The binder covers a largely nonpolar surface on an SGNH/GDSL hydrolase family protein from Sphingobacterium, made up of the helical N-terminal segment and neighboring helices and loops. The binder is a 76-residue minibinder with four helices. All structures and binding effects described here are computed, and experiments might show something different.

Target sequence, possibly one domain of the protein: MNLTHAIMACCATFLSVNASAKANFIFLGNEPFVQQELLADSTLPDQQAIATLLKSKTPITWLFAGNSITQGAKHTHGSRTYSEIFFERVRYEMGRYRDIIINMGVSGNTSKNVLDDFDWRVAHSKPQVVFLMIGTNDAATDKAISVEQYGENLKTLIQKIRALGAIPVLLSPTPILESHAPERANLKHYVIKMSEVVQKEQVIFVNQWEIWNGELKAKYKDQWSKLLLNDPLHPNGLGHKEMAISLFKALSIFDPKQPTCGGEYYEGYH

Starting binder sequence: SMSPKMKEQLMKVIDIVAERMPYFIPYAYRLKQATREGYPYANIVLNAAVYLARKGYPRKDIARTLIEAQKEVEAE

Predicted structure:
């Protein structure tokens, strides 16, 4: 079979659809048919795509979606959020000064709230990469979102991000002080559900829950909550730095010499 | 179904298109994996074209780039 002839035929079909006939264009599914069953074992294609984007000169729009933890709000006391630390890493330290970051975190948001406002919160800016950290409010008993419904909401969000042509990266909720937030005592099960969904959907996953409960509790010992949290639920400025570092490691852009990654800031002679 | 040689050619076409149209990069690696898995040739090409159009590339430029890339790969 002559593939030049075959591709010309495909392109003739593609060109035969104009703007007024776009509704009849043959497109198989939200993201083409390959999304959910493509790779048995890996997020490797997404990792490769992010690495290739980072090497290109093309500007990247990075979007951060979530709740108050992503918004930062009053909880960082003026320290940078993990999205702002991420921006310094890519824009300054990696020299990508044309990249854009967008923080669309909204205090109180659940997975349902992000889903309900997806077109504005996520789609409008046409991002290449979407970071989603959500679940801390879903687990609040008064929100009445079951673990199963949370999982379905996450799956739908992943599919919608892929339908934009963007790469989803999911971040688990960080640990909380359950004794001081008993209405969220079930949060661990939402984290487990997210881990199941990202495995099935082959999505890059930053399991902050495991990182904090393992590596960071070992690092900060009994002081972990005082050092990393502003209150029972919300990370403080140092907590946000640790969240950013975990994200850098997941994207293979961690460099221990760099200030955003825990290195020392330079102070010039003056 | 595509032969191994046809799959290799299509994956090279996808790479050339991603180099020339960089907003294809987020999807290109997924399409290469679909090619390895043996998804139909026409589906791969049409999905690439539709994706690129949604990214704002002119439709005639998309068709030209796809055809040129295939011709270049066959000439190798």
């Amino acid at each position: 079979m002559n593939l030049t002839h075959a591709i010309m035929a495909c392109c003739a079909t593609f060109l035969s659809v104009n703007a007024s006939a776009k509704a009849n264009f043959i497109f198989l599914g939200n993201e083409p048919f390959v999304q959910q069953e493509l790779l048995a074992d890996s997020t490797l294609p997404d990792q490769q795509a992010i690495a290739t984007l980072l090497k290109s000169k093309t500007p990247i729009t990075w979007l951060f979606a979530g709740n108050s933890i992503t918004q930062g709000a009053k909880h960082t006391h003026g320290s940078r959020t993990y999205s702002e630390i991420f921006f310094e890493r890519v824009r300054y330290e990696m020299g990508r000064y044309r990249d854009i970051i967008i923080n669309m975190g909204v205090s109180g948001n659940t997975s349902k709230n992000v889903l309900d406002d997806f077109d504005w919160r996520v789609a409008h800016s046409k991002p290449q990469v979407v970071f989603l950290m959500i679940g801390t409010n879903d687990a609040a008993t008064d929100k009445a979102i079951s673990v199963e419904q949370y999982g379905e909401n996450l799956k739908t969000l992943i599919q919608k991000i892929r339908a934009l042509g963007a790469i989803p990266v999911l971040l688990s909720p960080t640990p909380i002080l359950e004794s001081h937030a008993p209405e969220r005592a079930n949060l661990k099960h939402y984290v487990i559900k997210m881990s199941e969904v990202v495995q099935k959907e082959q999505v890059i996953f930053v399991n902050q829950w495991e990182i904090w409960n393992g590596e960071l509790k070992a690092k900060y010992k009994d002081q972990w909550s005082k050092l990393l949290l502003n209150d029972p639920l919300h990370p403080n400025g140092l907590g946000h730095k640790e969240m950013a570092i975990s994200l850098f490691k997941a994207l293979s852009i961690f460099d221990p010499k760099q200030p955003t990654c825990g290195g020392e800031y330079y102070e010039g002679y003056h | 179904s595509m032969s191994p040689k046809m799959k290799e050619q299509l994956m090279k076409v996808i790479d050339i298109v991603a180099e020339r149209m960089p907003y294809f990069i987020p999807y290109a690696y997924r399409l290469k994996q679909a090619t390895r898995e043996g998804y139909p040739y026409a589906n791969i090409v049409l999905n690439a074209a539709v994706y690129l159009a949604r990214k704002g590339y002119p439709r005639k430029d998309i068709a030209r780039t796809l055809i040129e890339a295939q011709k270049e790969v066959e000439a190798e």

At the start, binder helix 2 lies against the target's P45–L53 helix and nearby loops, while helices 3 and 4 enclose target L3, I7, C10, C11 and F14. Edits always refer to binder residues. Each design is made from, and compared with, the best design so far.

Design 1 combines P26V and R59M, for a large predicted loss. In helix 2, proline packs against target L53 and I167, whereas valine meets Q128, A166 and I167. In helix 4, R59 donates hydrogen bonds to the backbone of target F14 and V17; methionine touches C11 and F14 but cannot supply those bonds. The binder shifts, and its Y41 loses target A6 and I7. The missing hydrogen bonds are a plausible cause, although the two edits are not separated.

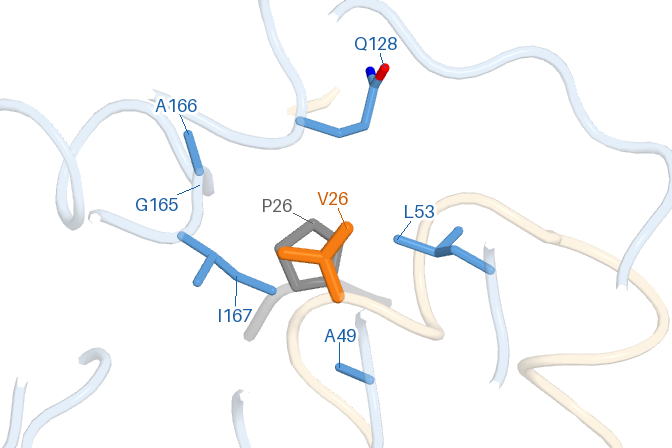
P26V beside target L53, Q128, A166 and I167, with the old side chain in gray, the new one in orange and target residues in blue. Each close-up shows one of several predicted models, with close polar atoms joined by dashes; the description keeps to bonds found in a majority of the models.

Design 2, with I25V and R54Y, is predicted to be strongly deleterious. I25 in helix 2 packs against target A49, T52 and L53, and R54 in helix 3 bonds to the backbone of target A163. Valine may fill the first site less well, and tyrosine may not reproduce arginine's bond. The variant cannot be placed reliably, so its contacts are unknown.

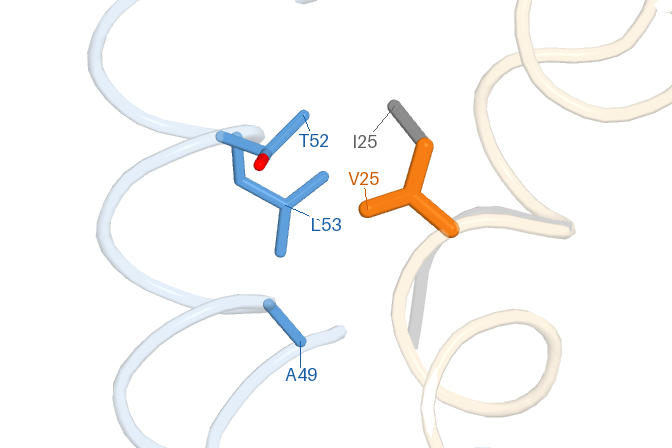
I25V with target A49, T52 and L53.

Design 3 carries Q33E alone and is predicted to impair binding severely. This helix 2 residue trades contact with target L38 for L39, and binder K55 loses its bond to the backbone of target L164. Such small changes do not explain the size of the loss. A negative charge may be unwelcome in a region that includes target D41 and D46.

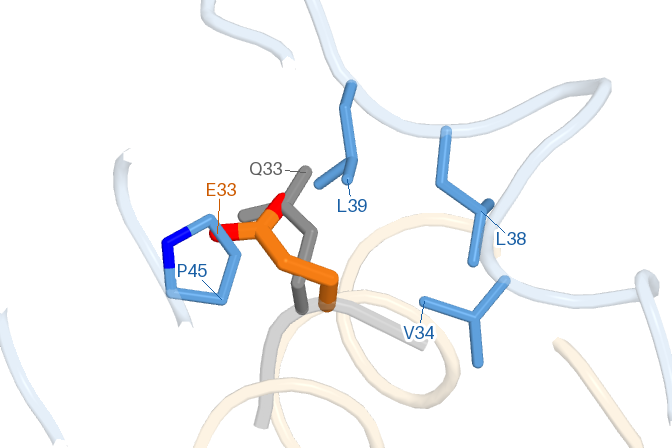
Q33E among target V34, L38, L39 and P45.

In design 4, Y27W and Y39W together are predicted to be neutral. Y27 in helix 2 only grazes target P32 and V34, and Y39 in the following loop rests on V34. Both tryptophans reach target L38. Their added packing may be offset in helix 3, where V50 loses target F27 and Y51 loses its bond to the G165 backbone. Neither edit is kept.

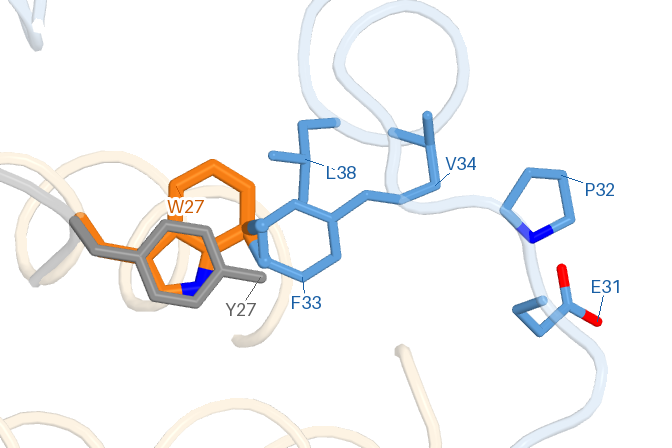
Y27W near target P32, F33, V34 and L38.

Design 5 introduces A49R and Q70E, and the result is a large predicted loss. Binder A49 in helix 3 sits against target F14, and Q70 in helix 4 lies on L3, T4 and I7. No dependable binding position emerges for the variant. Both edits bring charge to mostly nonpolar sites, and arginine needs far more room than alanine, so either could be responsible.

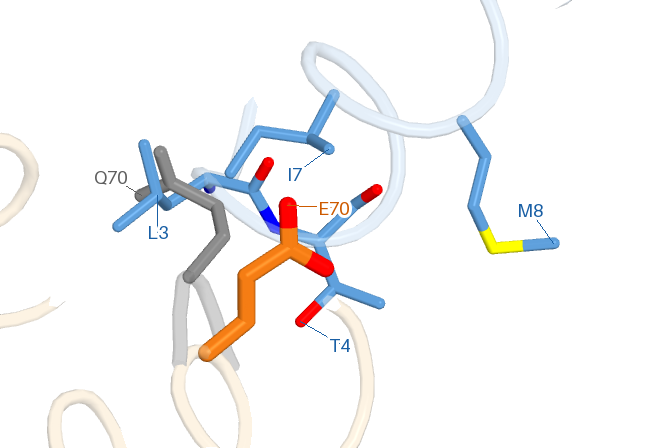
Q70E with target L3, T4, I7 and M8.

Design 6 pairs Y39R with Y51E and is predicted to be highly deleterious. Loop residue 39 moves from target V34 to F33 and L38. Y51 both packs against target G165 and bonds to its backbone, whereas glutamate makes only glancing contact there; binder V50 also loses target F27. A carboxylate suits backbone carbonyls poorly, which may contribute, but the effect of Y39R is not known separately.

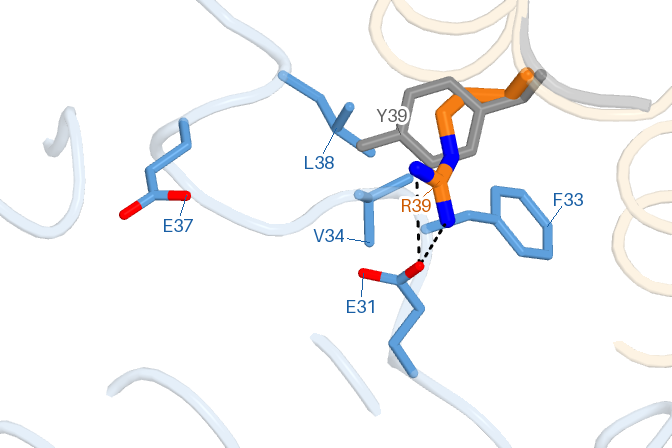
Y39R near target F33, V34 and L38.

The single edit in design 7, Y23H, is predicted to impair binding greatly. Y23 in helix 2 packs against target T58 and Q128 and hydrogen-bonds to the backbone of P59. With histidine, the position of the binder becomes uncertain. The smaller ring probably cannot provide both the packing and the reach of tyrosine.

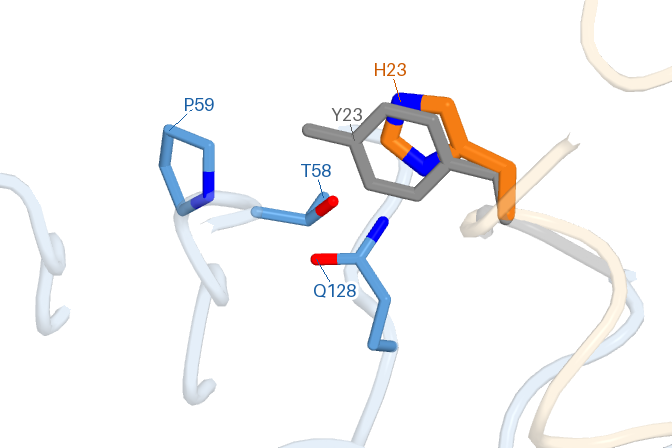
Y23H, laid onto the earlier design's pose, with target T58, P59 and Q128.

Design 8 combines P26V with K55Q and is predicted to improve binding. Valine again exchanges target L53 for Q128 and A166 while keeping I167, and it restores a backbone NH to helix 2. Q55 in helix 3 gives up lysine's bond to the backbone of target L164 and only brushes that region, so the bond appears dispensable. Neither edit can be credited alone, but the result points to R59M as the likelier problem in design 1. Both edits are carried forward in the new best design so far.

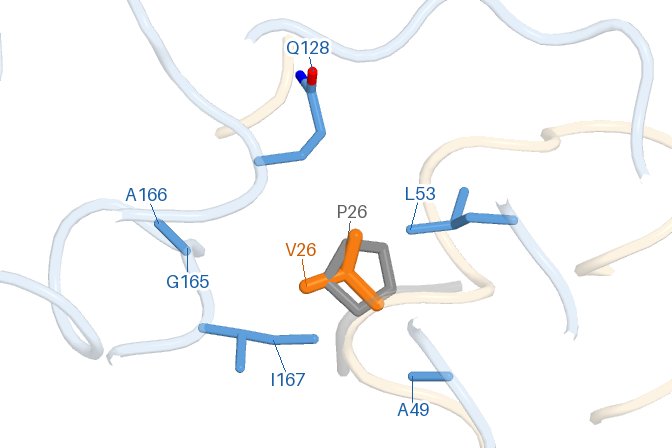
P26V with target L53, Q128, A166 and I167.

Design 9 adds V26W and K71L, giving a large predicted loss. V26 fits against target Q128, A166 and I167, and K71 in helix 4 touches T4. The variant has no reliable placement. Tryptophan may be too bulky for a site that accepts proline and valine, although a contribution from K71L cannot be excluded.

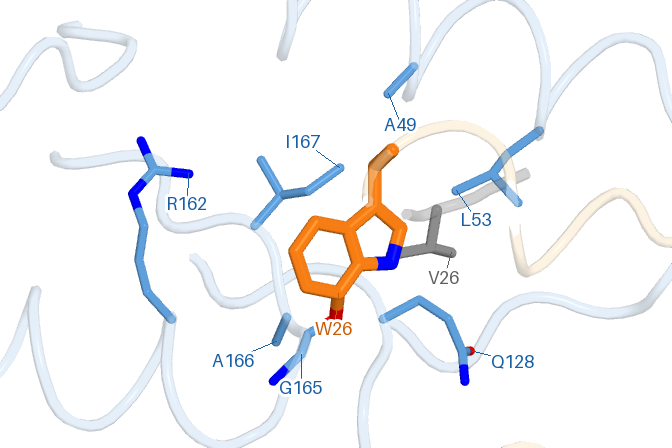
V26W near target L53, Q128, A166 and I167.

Design 10, with Y41F and Q70A, leaves predicted binding essentially unchanged. In helix 3, phenylalanine lacks tyrosine's bond to the backbone of target L3 but still packs on L3, A6, I7 and C10. A70 retains target L3, T4 and I7, and binder V13 and V73 now also touch L3, while L66 loses I7. Nonpolar packing seems to matter more here than the two polar groups. The edits are not retained.

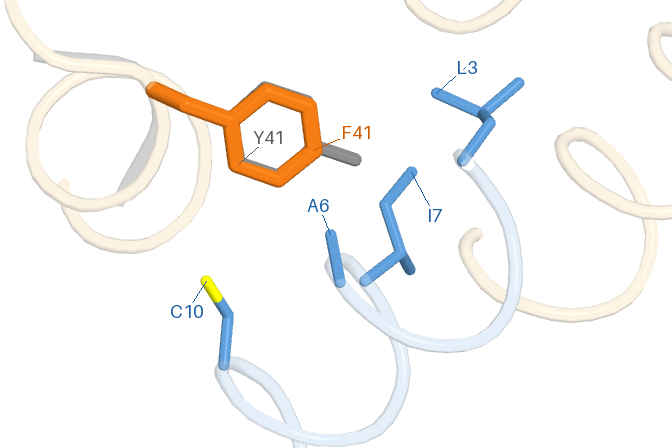
Y41F against target L3, A6, I7 and C10.

In design 11, I62V and Q70M are predicted to be deleterious. Both helix 4 positions keep their partners: target F14 for residue 62, and L3, T4 and I7 for residue 70. Elsewhere, binder R59 loses a backbone bond to target L15 that the best design so far makes, and binder E37 approaches the like-charged target D41, although R30 and Y41 gain bonds. Thinner packing on target F14 could contribute, but the contacts identify no clear cause.

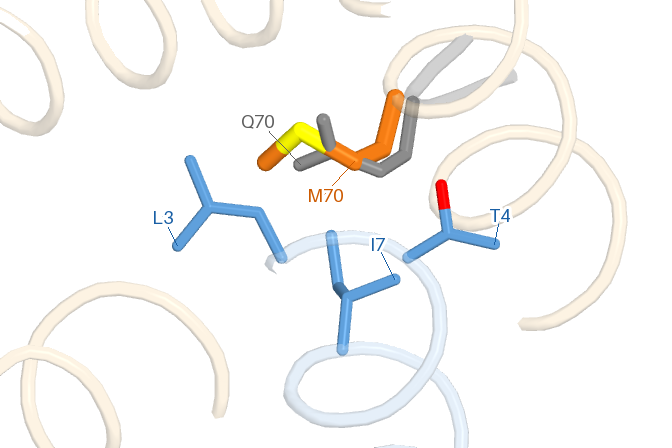
Q70M with target L3, T4 and I7.

Design 12 makes one edit, E74D, which is predicted to be beneficial. Near the end of helix 4, aspartate keeps glutamate's hydrogen bonds to the backbone of target L3 and T4 and to the T4 side chain, and it packs on N2 in place of T4. A carboxylate is well suited to the free NH groups at the start of a helix, and the shorter side chain may make these bonds at less cost in flexibility. The gain comes despite lost contacts of binder Q9 with target L3 and binder V26 with target A166. This becomes the best design so far, carrying P26V, K55Q and E74D.

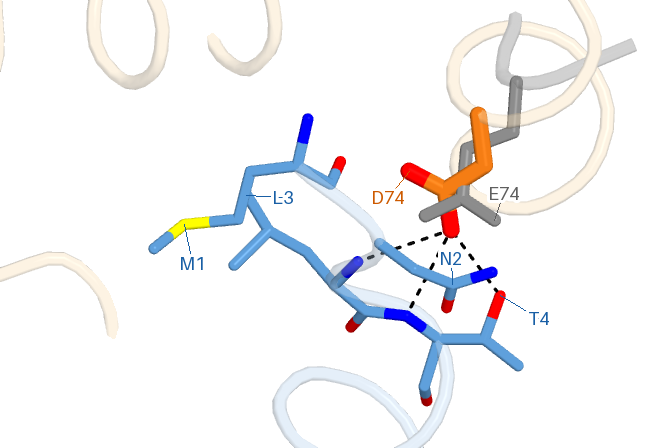
E74D beside target M1, N2, L3 and T4.

A large predicted loss follows from Y27D and V50R in design 13. Y27 now packs on target F33, and V50 on A23 and F27. Aspartate finds no stable partner, and arginine lies against target K22 instead. The binder shifts, and its P22 and Y23 leave target T58. Placing charges at two nonpolar contacts probably undermines the original arrangement.

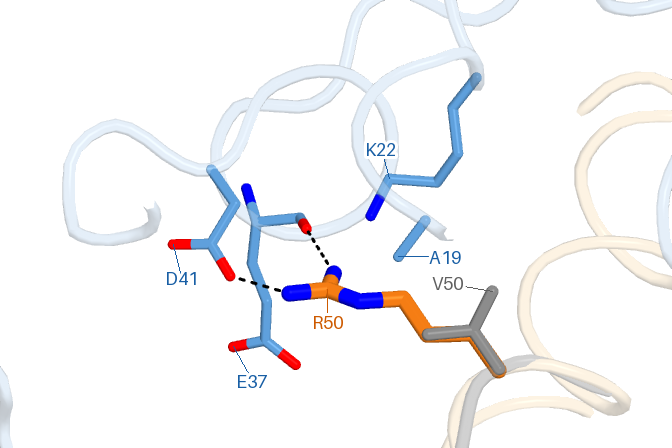
V50R with target A19, K22, E37 and D41, the old binder laid onto the new pose.

Design 14 carries Y23S and V26Q and is predicted to impair binding substantially. The binder moves: S23 bonds to target S252, and Q26 packs on I204 and F205 and bonds to the F205 backbone. These replace the contacts with target T58, P59, Q128 and I167, and binder I25 leaves target A49 and T52. New polar contacts, including a salt bridge from binder K32 to target E210, apparently do not compensate.

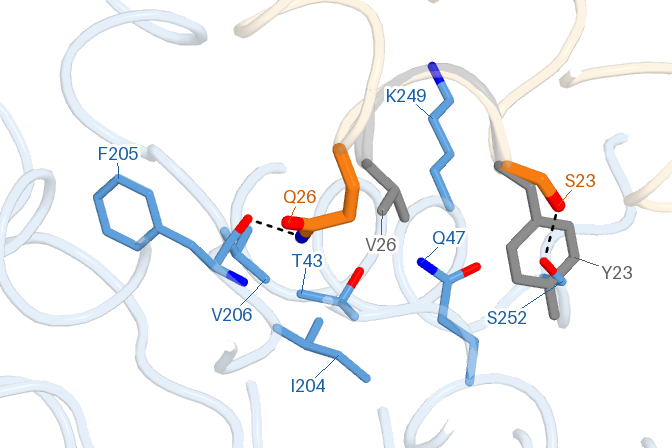
V26Q and Y23S with target I204, F205, K249 and S252, the old binder laid onto the new pose.

Y23G, the only edit in design 15, is predicted to be strongly deleterious. Glycine keeps none of tyrosine's contacts with target T58, P59 and Q128. The binder shifts, with P22 and I25 losing packing while Y27 reaches target L38 and L39. Glycine may also loosen the helix, but the loss with histidine suggests that the tyrosine side chain itself anchors this end of the interface.

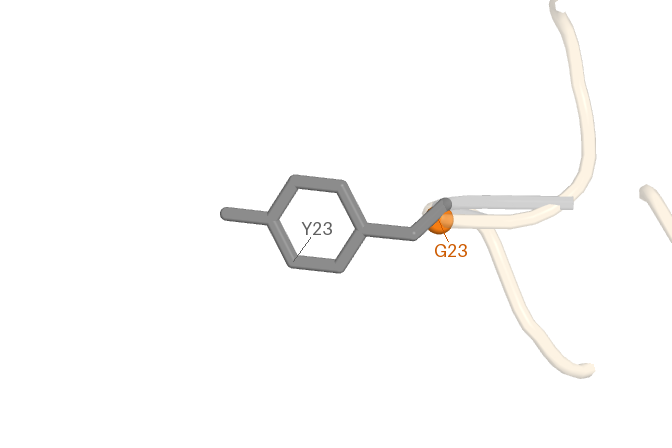
Y23G, with the old binder laid onto the new pose and no target residue close enough to be drawn.

Design 16 combines Y29S and R54K, for another large predicted loss. Y29 in helix 2 spans target P45, Q48, A49 and T52 and bonds to T52; serine reaches only P45. R54 bonds to target N24 and the A163 backbone, and lysine keeps the charge but neither bond. Binder R30 also loses its bond to target Q202. The broad ring and the branched guanidinium group may both matter, but their shares are unresolved.

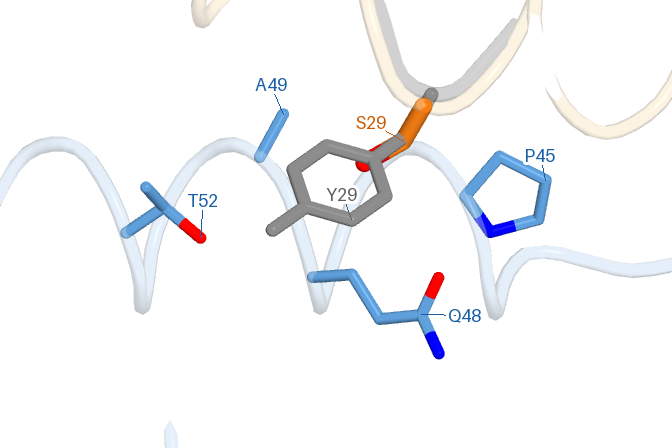
Y29S along target P45, Q48, A49 and T52.

Design 17, with E37K and A42S, is predicted to be neutral. E37 in helix 2 only skims target L39 and A40, whereas lysine forms a salt bridge with D41. Residue 42 in helix 3 remains in marginal contact with target C10. The new salt bridge may be offset by the loss of the one between binder R30 and target D46, along with some packing by binder I25 and Y29. Neither edit is kept.

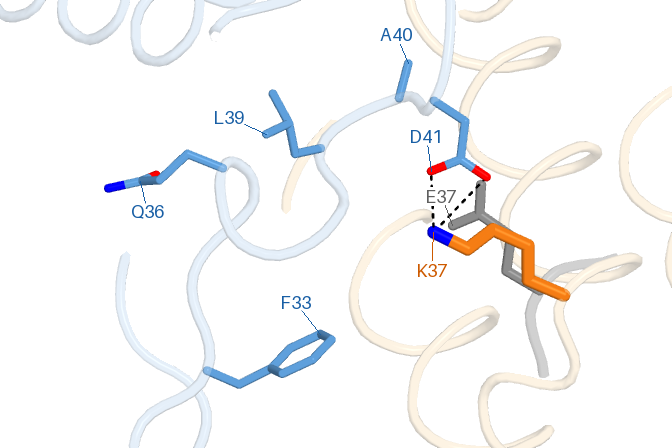
E37K near target L39, A40 and D41.

The best design overall is design 12, which differs from the start by P26V, K55Q and E74D. It is predicted to bind better than the starting design, and its interface is modelled with confidence.

Final binder sequence: SMSPKMKEQLMKVIDIVAERMPYFIVYAYRLKQATREGYPYANIVLNAAVYLARQGYPRKDIARTLIEAQKEVDAE

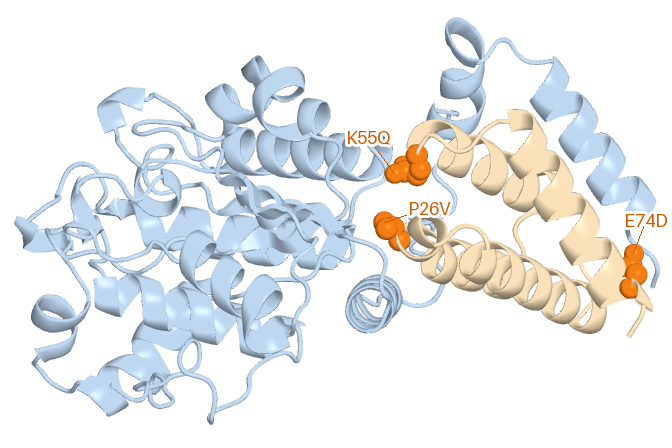
The final complex, with the target in pale blue, the binder in pale orange and the side chains that differ from the start as orange spheres.

For this target, the predictions favor a nonpolar interface secured by well-placed hydrogen bonds. Single edits give the clearest guidance: tyrosine at binder position 23 to reach target T58, P59 and Q128, aspartate over glutamate at 74 to cap the target's N-terminal helix, and glutamine over glutamate at 33.

Paired edits support the rest less directly. In binder helix 2, the predictions favor isoleucine at 25, a compact nonpolar residue such as valine at 26, and tyrosine at 29. In helices 3 and 4, they favor an aromatic ring at 41, alanine at 49 and isoleucine at 62 against the target's N-terminal segment, valine at 50 against target F27, and tyrosine at 51 beside target G165. Arginine is favored at 54 and 59, where it bonds to the target backbone, while position 55 does not appear to need lysine.

The predictions disfavor smaller side chains at the tyrosine anchors 23 and 29 and, more tentatively, a bulky or polar residue at 26 and new charges at binder positions 27, 49, 50, 51 and 70. Added packing or an extra salt bridge brings no predicted gain in designs that lose existing contacts along the way.